# A helical minibinder against UPF0102 protein C7381_104130

## The starting design

The target is the UPF0102 protein C7381_104130 from Tissierellia, possibly a single domain of it, and the binder is a 78-residue miniprotein. All structures and binding outcomes here come from computation, and none has been measured.

Target sequence: MKSNNKIVGNLGEDMAAEYLEKHGYMIFKRNYRNRYGEVDIIAIKDEFLVFVEVKARKNRMFGNPQDAVDDEKIRHIVDVSDGFMREMNWSDITVRFDIVEIVFDENYINHIENAFYSYR

Starting binder: MKDDSDDDDRRRRREKYKAKEEIAFVIAQILLEIKKYIRKNGGSGDDEFIEDILEIILSIVLKKYFRLYRLSAKLEKR

The two are predicted to dock like this:
């Protein structure tokens, strides 16, 4: 099934968005892309503009030691956030980078706030 | 109260900013629902224009929301 990973990813993003909304986040954009890369969800809560990466998988059966969060991916998401701020003509907003981890077979959602930093 | 209660004045300003912040948040949520509805049910060139206008308005409203949040937060502590 060549679209299995896409189906799991899409369902995971829907679940993550629903979870965030239940916890007081406004979902501003999903699947945002600019010349620097992509981010799964852009959300707003309190003073934070939050860029969210969703990690969804069916089960934990492959619990190899996870690689450290990919530095290249981090750099791209940070650059995406800068491009988004310029596109909206926004400044002076506290940006936060989060991960939402989902394991479907366990009905498990883990929202990791401040999962990584901007260099600024 | 001397000089008209600095604490009361600070509280009143904080409550004013907080109220405006909450209104801006609700307005943004409504605009997002309207955009979502148009995207789901629309398909004409007029719908695309309306979505672009809504995006501009959202940008302005959310920028104001963040500013109001900061102003309220400054007055809330200490």
């Amino acid at each position: 099934m060549k679209s299995n990973n896409k189906i799991v990813g899409n369902l995971g993003e829907d679940m993550a968005a629903e979870y965030l909304e239940k916890h007081g986040y406004m979902i501003f954009k999903r699947n945002y892309r600019n010349r620097y890369g992509e981010v799964d969800i852009i959300a707003i809560k309190d003073e934070f503009l939050v860029f969210v990466e969703v990690k969804a998988r069916k089960n934990r059966m492959f619990g190899n030691p996870q690689d450290a969060v990919d530095d290249e991916k981090i750099r791209h998401i940070v650059d995406v956030s800068d491009g988004f701020m310029r596109e909206m003509n926004w400044s002076d907003i506290t940006v936060r980078f989060d991960i939402v981890e989902i394991v479907f077979d366990e009905n498990y959602i883990n929202h990791i706030e401040n999962a990584f930093y901007s260099y600024r | 109260m001397k000089d008209d209660s600095d604490d009361d004045d600070r509280r009143r300003r904080r409550e004013k900013y907080k109220a405006k912040e909450e209104i801006a948040f609700v307005i943004a949520q409504i605009l997002l629902e309207i955009k979502k509805y148009i995207r789901k049910n629309g398909g004409s060139g007029d719908d695309e224009f309306i979505e672009d206008i809504l995006e501009i308005i959202l940008s302005i409203v959310l920028k104001k929301y963040f500013r109001l949040y900061r102003l309220s937060a400054k007055l809330e502590k200490r």

The binder lays two helices across the target's strands and neighbouring loops. On helix 1, Phe25, Ala28, Gln29 and Leu32 surround target Met26. On helix 2, Leu58, Leu62, Tyr65 and Phe66 cover a hydrophobic patch that includes target Phe28, Ile44, Leu49 and Trp90. Binder Ser59, Lys63 and Arg70 hydrogen-bond along the target's 88–92 stretch, and binder Glu55 forms a salt bridge with target Lys29. The starting design serves as the first lead.

## The Ile44 strand and helix 1

Y65H is predicted to impair binding severely. Binder Tyr65 rests on target Ile44 and Asp46 and hydrogen-bonds to the Asp46 backbone, whereas the histidine design has no reliable pose. The shorter, more polar ring probably cannot supply the same reach and packing.

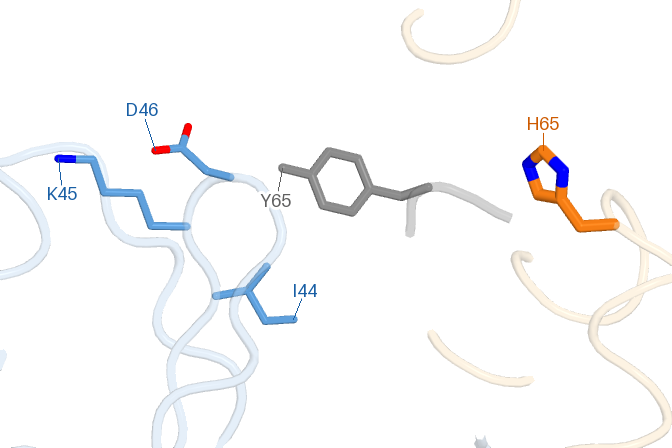
Y65H laid onto the earlier pose near target Ile44, Lys45 and Asp46, with the old side chain gray, the new one orange and target residues blue. Here and below, any dashes link polar atoms that lie close in one sampled model; the text follows the consensus of the predictions, so the two can differ.

F25W gives a better predicted binder and becomes the current lead. Binder Phe25 touches only target Met26, while tryptophan also reaches Tyr25, Ile44 and Lys45. The larger ring seems to cover surface that phenylalanine leaves open.

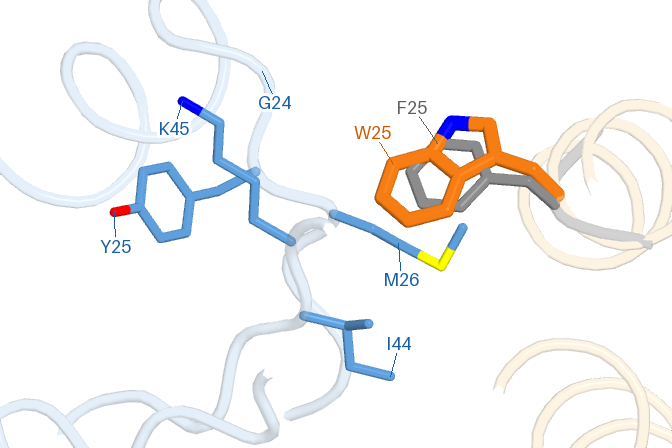
F25W beside target Gly24, Tyr25, Met26, Ile44 and Lys45.

K16A leaves predicted binding about the same and is not kept. Neither lysine nor alanine at this helix 1 position makes a lasting contact with the target.

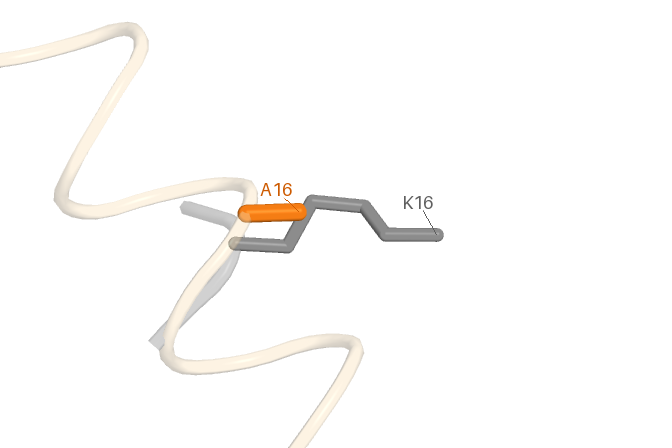
K16A, with no target residue near enough to draw.

## Helix 2 along target Trp90

L62V makes little difference to predicted binding, so the lead stands. Valine meets target Phe28, Ile44 and Trp90 just as leucine does, although binder Phe66 loses a contact with Trp90. A slightly smaller hydrophobic side chain appears sufficient here.

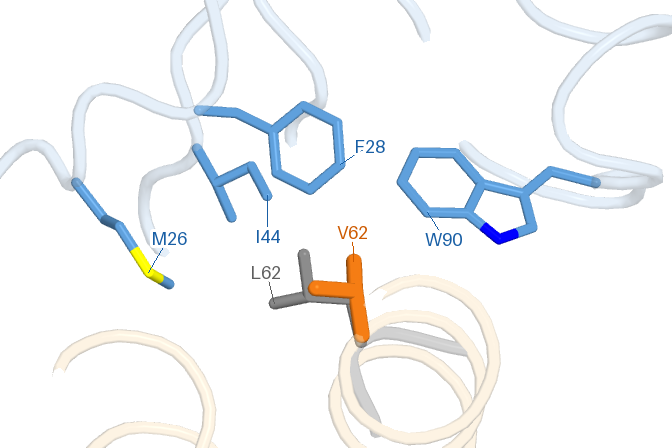
L62V among target Met26, Phe28, Ile44 and Trp90.

With S59D, predicted binding is far weaker, and no dependable pose emerges. Binder Ser59 hydrogen-bonds to the backbone of target Met88 and to Trp90. Aspartate is larger and cannot normally donate a side-chain hydrogen bond, so it may put an unsatisfied charge against the target's backbone.

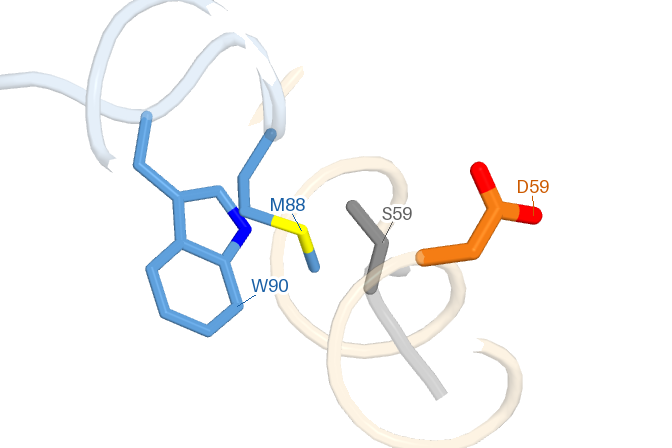
S59D overlaid on the earlier pose, with target Met88 and Trp90.

K63G yields a much poorer predicted binder, also without a settled pose. Binder Lys63 lies against target Trp90 and hydrogen-bonds to the Asn89 backbone. Glycine removes the side chain and tends to loosen helices, and either effect may matter in this sequence.

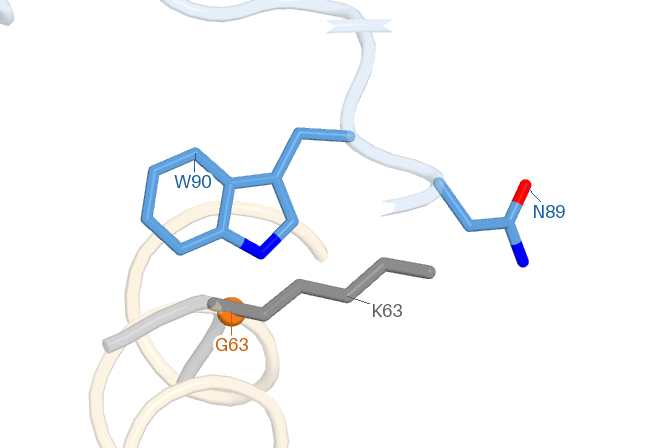
K63G superposed on the earlier pose, near target Asn89 and Trp90.

Q29M/L62V/K63G is predicted to improve binding, and all three mutations pass into the current lead. Binder Met29 lies on target Met26 as glutamine did, and Val62 retains leucine's three partners. Gly63 only grazes Trp90, binder Phe66 loses its Trp90 contact, and binder Glu55 comes near the like-charged target Glu87.

A less polar neighbour plausibly suits target Met26, but Q29M is never tested alone and cannot take the credit. The contacts do not explain why Gly63 is now tolerated. Its effect evidently depends on the surrounding sequence.

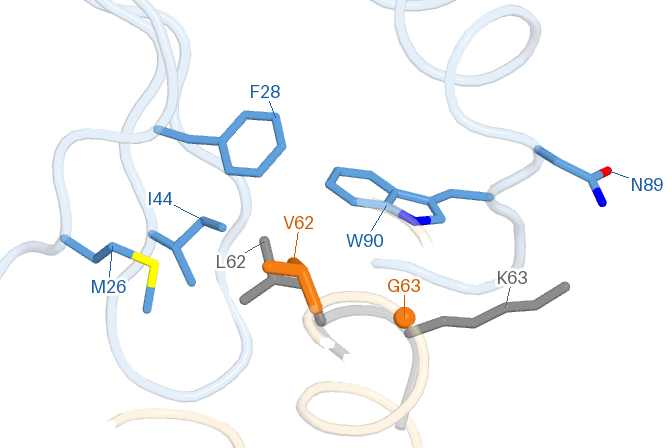
L62V and K63G with target Met26, Phe28, Ile44, Asn89 and Trp90.

## The ends of the helices

N41Y has no appreciable effect on predicted binding and is dropped. The position lies late in helix 1, where neither side chain steadily engages the target.

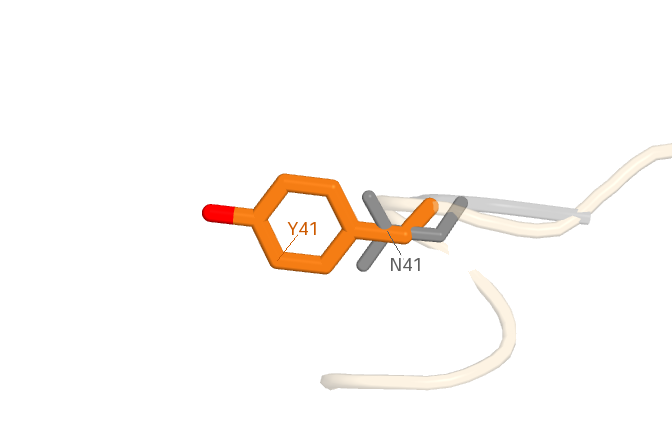
N41Y, with no target residue in drawing range.

Predicted binding holds steady with R70S, and the lead keeps its arginine. Binder Arg70 leans on target Asp92 and hydrogen-bonds to its backbone, while serine makes no stable contact. These interactions therefore seem to contribute little.

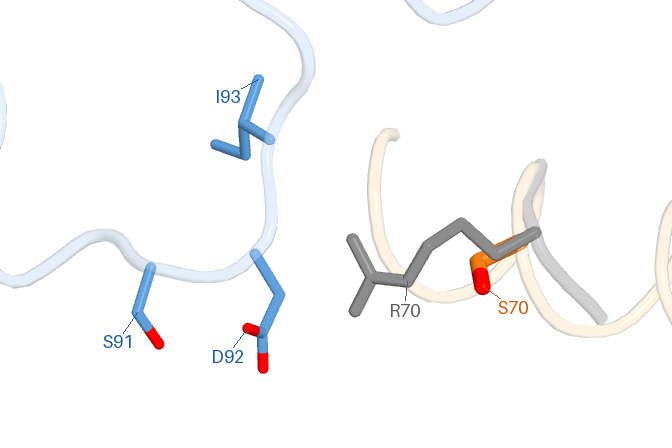
R70S near target Ser91, Asp92 and Ile93.

D47A/A73L/E76R is about as good a predicted binder as the current lead and is not adopted. None of the three original helix 2 residues holds a contact with the target. Among the replacements, only Leu73 brushes it, at Glu47.

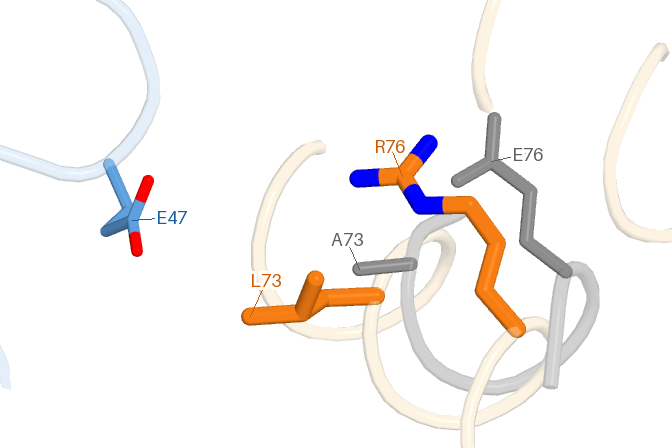
A73L and E76R with target Glu47.

## The hydrophobic face and the lysines of helix 1

W25I/S59Y/F66L is predicted to impair binding greatly, and the complex cannot be modelled with confidence. In the current lead, binder Trp25 spans four target residues, Ser59 sits against Met88 with a backbone hydrogen bond to Trp90, and Phe66 packs against Ile44, Glu47, Phe48, Leu49 and Ile93. Shrinking two aromatics may leave gaps, and tyrosine may crowd position 59, but these effects cannot be separated.

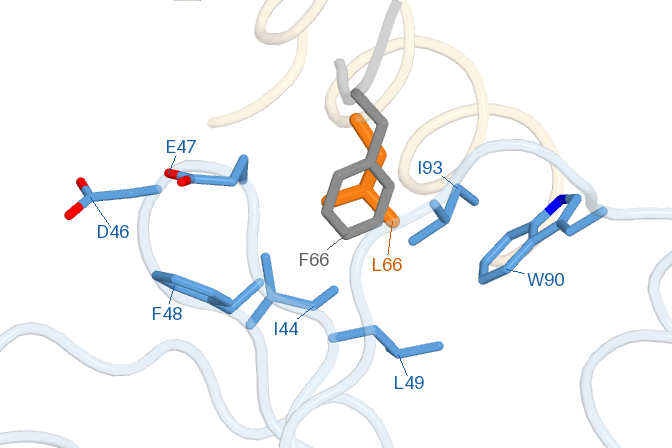
F66L among target Ile44, Asp46, Glu47, Phe48, Leu49, Trp90 and Ile93.

K35I leaves predicted binding essentially unchanged and is set aside. Binder Lys35 sits near the like-charged target Lys29, while isoleucine makes no lasting contact. Binder Glu55 is no longer close to target Glu87, but binder Arg39 now approaches Lys29, which may offset any relief from repulsion.

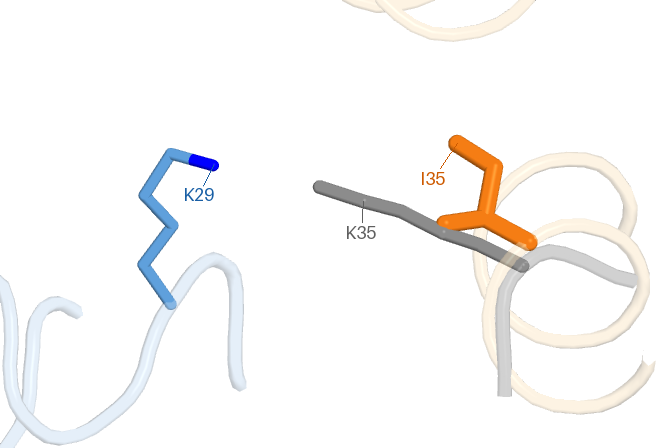
K35I beside target Lys29.

K20E is likewise neutral for predicted binding and is not carried forward. Neither residue has a steady partner on the target, which probably explains why the charge reversal is tolerated.

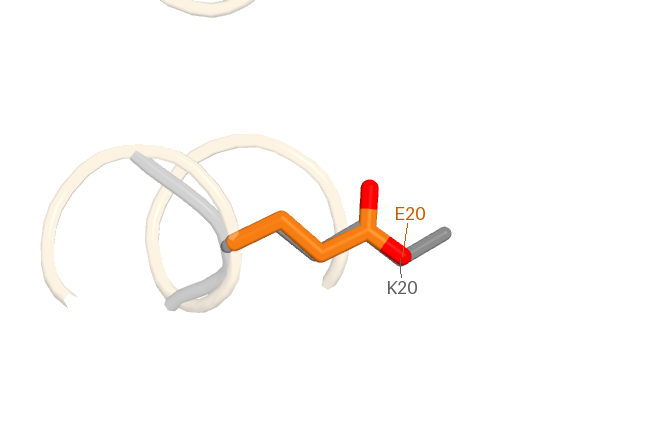
K20E, with no target residue close enough to show.

## Around target Met26 and Ile44

Predicted binding is much weaker with A28I/G63Y/F66D, which has no trustworthy pose. In the current lead, binder Ala28 touches target Met26, Gly63 skims Trp90, and Phe66 covers the patch around Leu49 and Ile93. A carboxylate in that largely nonpolar site is a likely problem, though added bulk at 28 or 63 could also be responsible.

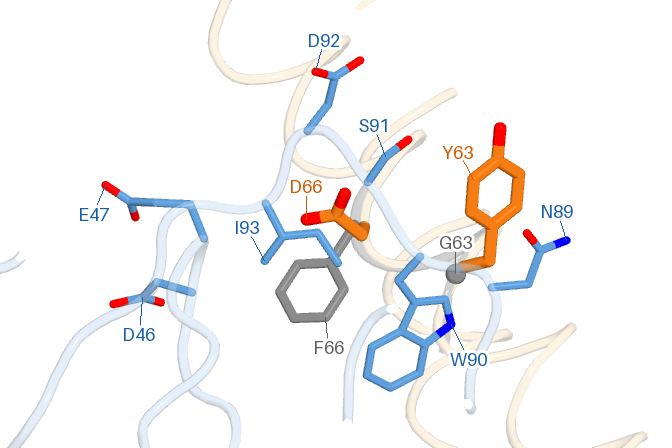
F66D and G63Y laid onto the earlier pose, with target Asp46, Glu47, Asn89, Trp90, Ser91, Asp92 and Ile93.

A28Y on its own makes a far poorer predicted binder, with no well-defined pose. The methyl group of binder Ala28 already reaches target Met26, so there is probably no room for a ring.

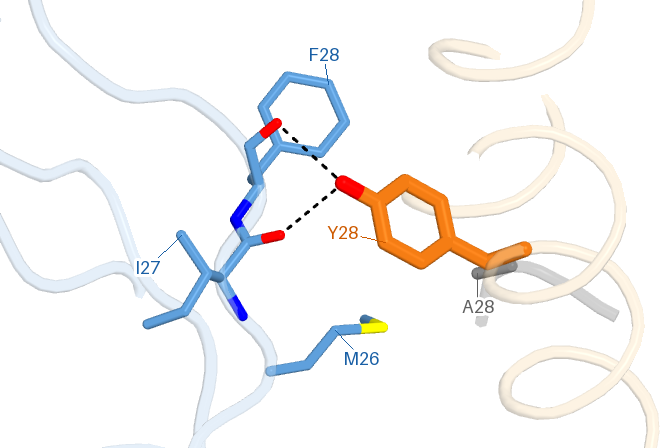
A28Y against target Met26, Ile27 and Phe28.

M29I/V62T/Y65I is predicted to impair binding sharply and leaves the binder's placement uncertain. It alters the binder's contacts with target Met26 at position 29, with Phe28, Ile44 and Trp90 at 62, and with Ile44 and Asp46 at 65. Threonine brings a hydroxyl into a hydrophobic site, and Ile65 lacks tyrosine's ring and hydroxyl. The outcome is consistent with Y65H, but no single mutation can be blamed.

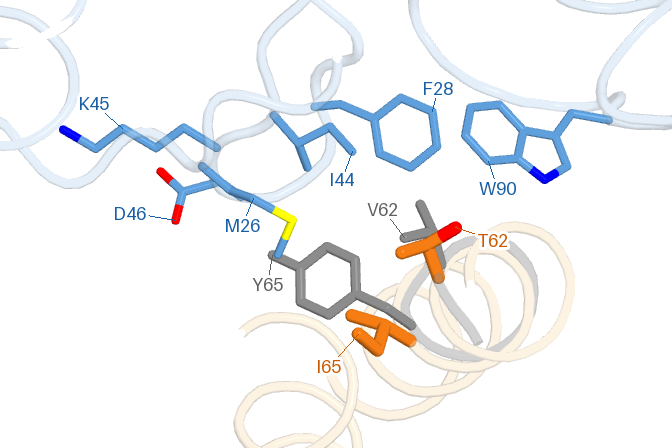
V62T and Y65I overlaid on the earlier pose, with target Met26, Phe28, Ile44, Lys45, Asp46 and Trp90.

L32F weakens predicted binding by a large margin. Binder Leu32 fits against target Met26 and Phe28, whereas phenylalanine contacts Ile27 instead. Binder Trp25 also loses target Lys45, and binder Glu55 is no longer near target Glu87. The rigid ring may fit leucine's space poorly and shift the binder.

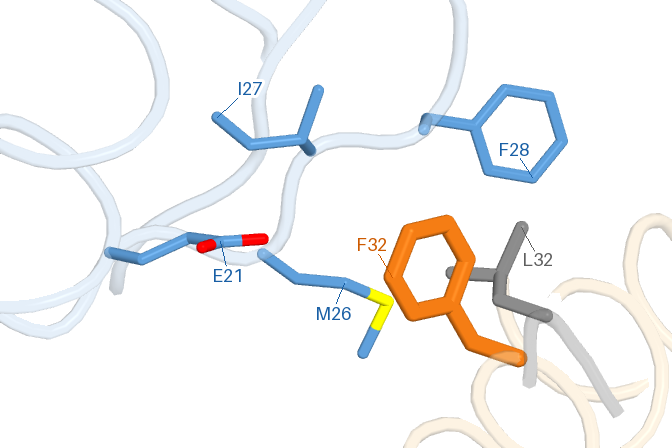
L32F with target Glu21, Met26, Ile27 and Phe28.

## What the target wants

The best design overall carries F25W/Q29M/L62V/K63G. It is a better predicted binder than the starting design, and its interface is modelled with confidence.

Final binder: MKDDSDDDDRRRRREKYKAKEEIAWVIAMILLEIKKYIRKNGGSGDDEFIEDILEIILSIVVGKYFRLYRLSAKLEKR

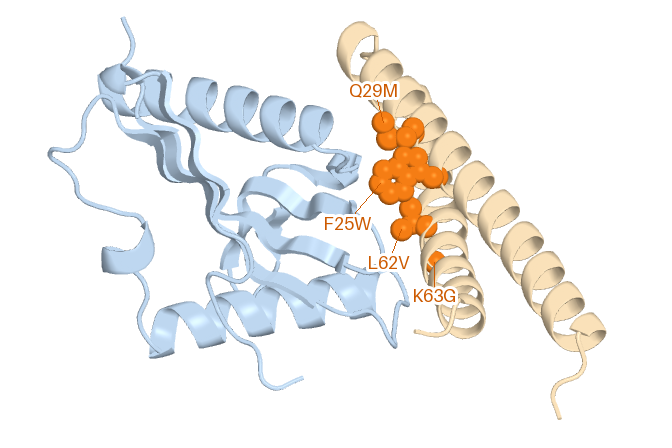
The final complex, with the target pale blue, the binder pale orange and side chains that differ from the start as orange spheres.

On binder helix 1, the predictions favor a close fit around target Met26: a broad tryptophan at 25, a small alanine at 28 and leucine at 32. Methionine at 29 is supported only as part of a combination.

On helix 2, they favor a small, uncharged residue such as serine at 59, leucine or valine at 62, and tyrosine at 65 to reach the target's Asp46 backbone. Phe66 makes the widest set of contacts and looks worth keeping, although it is only ever mutated alongside other positions. Gly63 is tolerated in company with Met29 and Val62 and should not be transferred alone.

The tested mutations at binder positions 16, 20, 35, 41, 47, 70, 73 and 76 barely affect predicted binding. The predictions disfavor aromatic rings at 28 and 32, aspartate at 59 and histidine at 65. Less certainly, they also argue against polar or charged side chains at 62 and 66.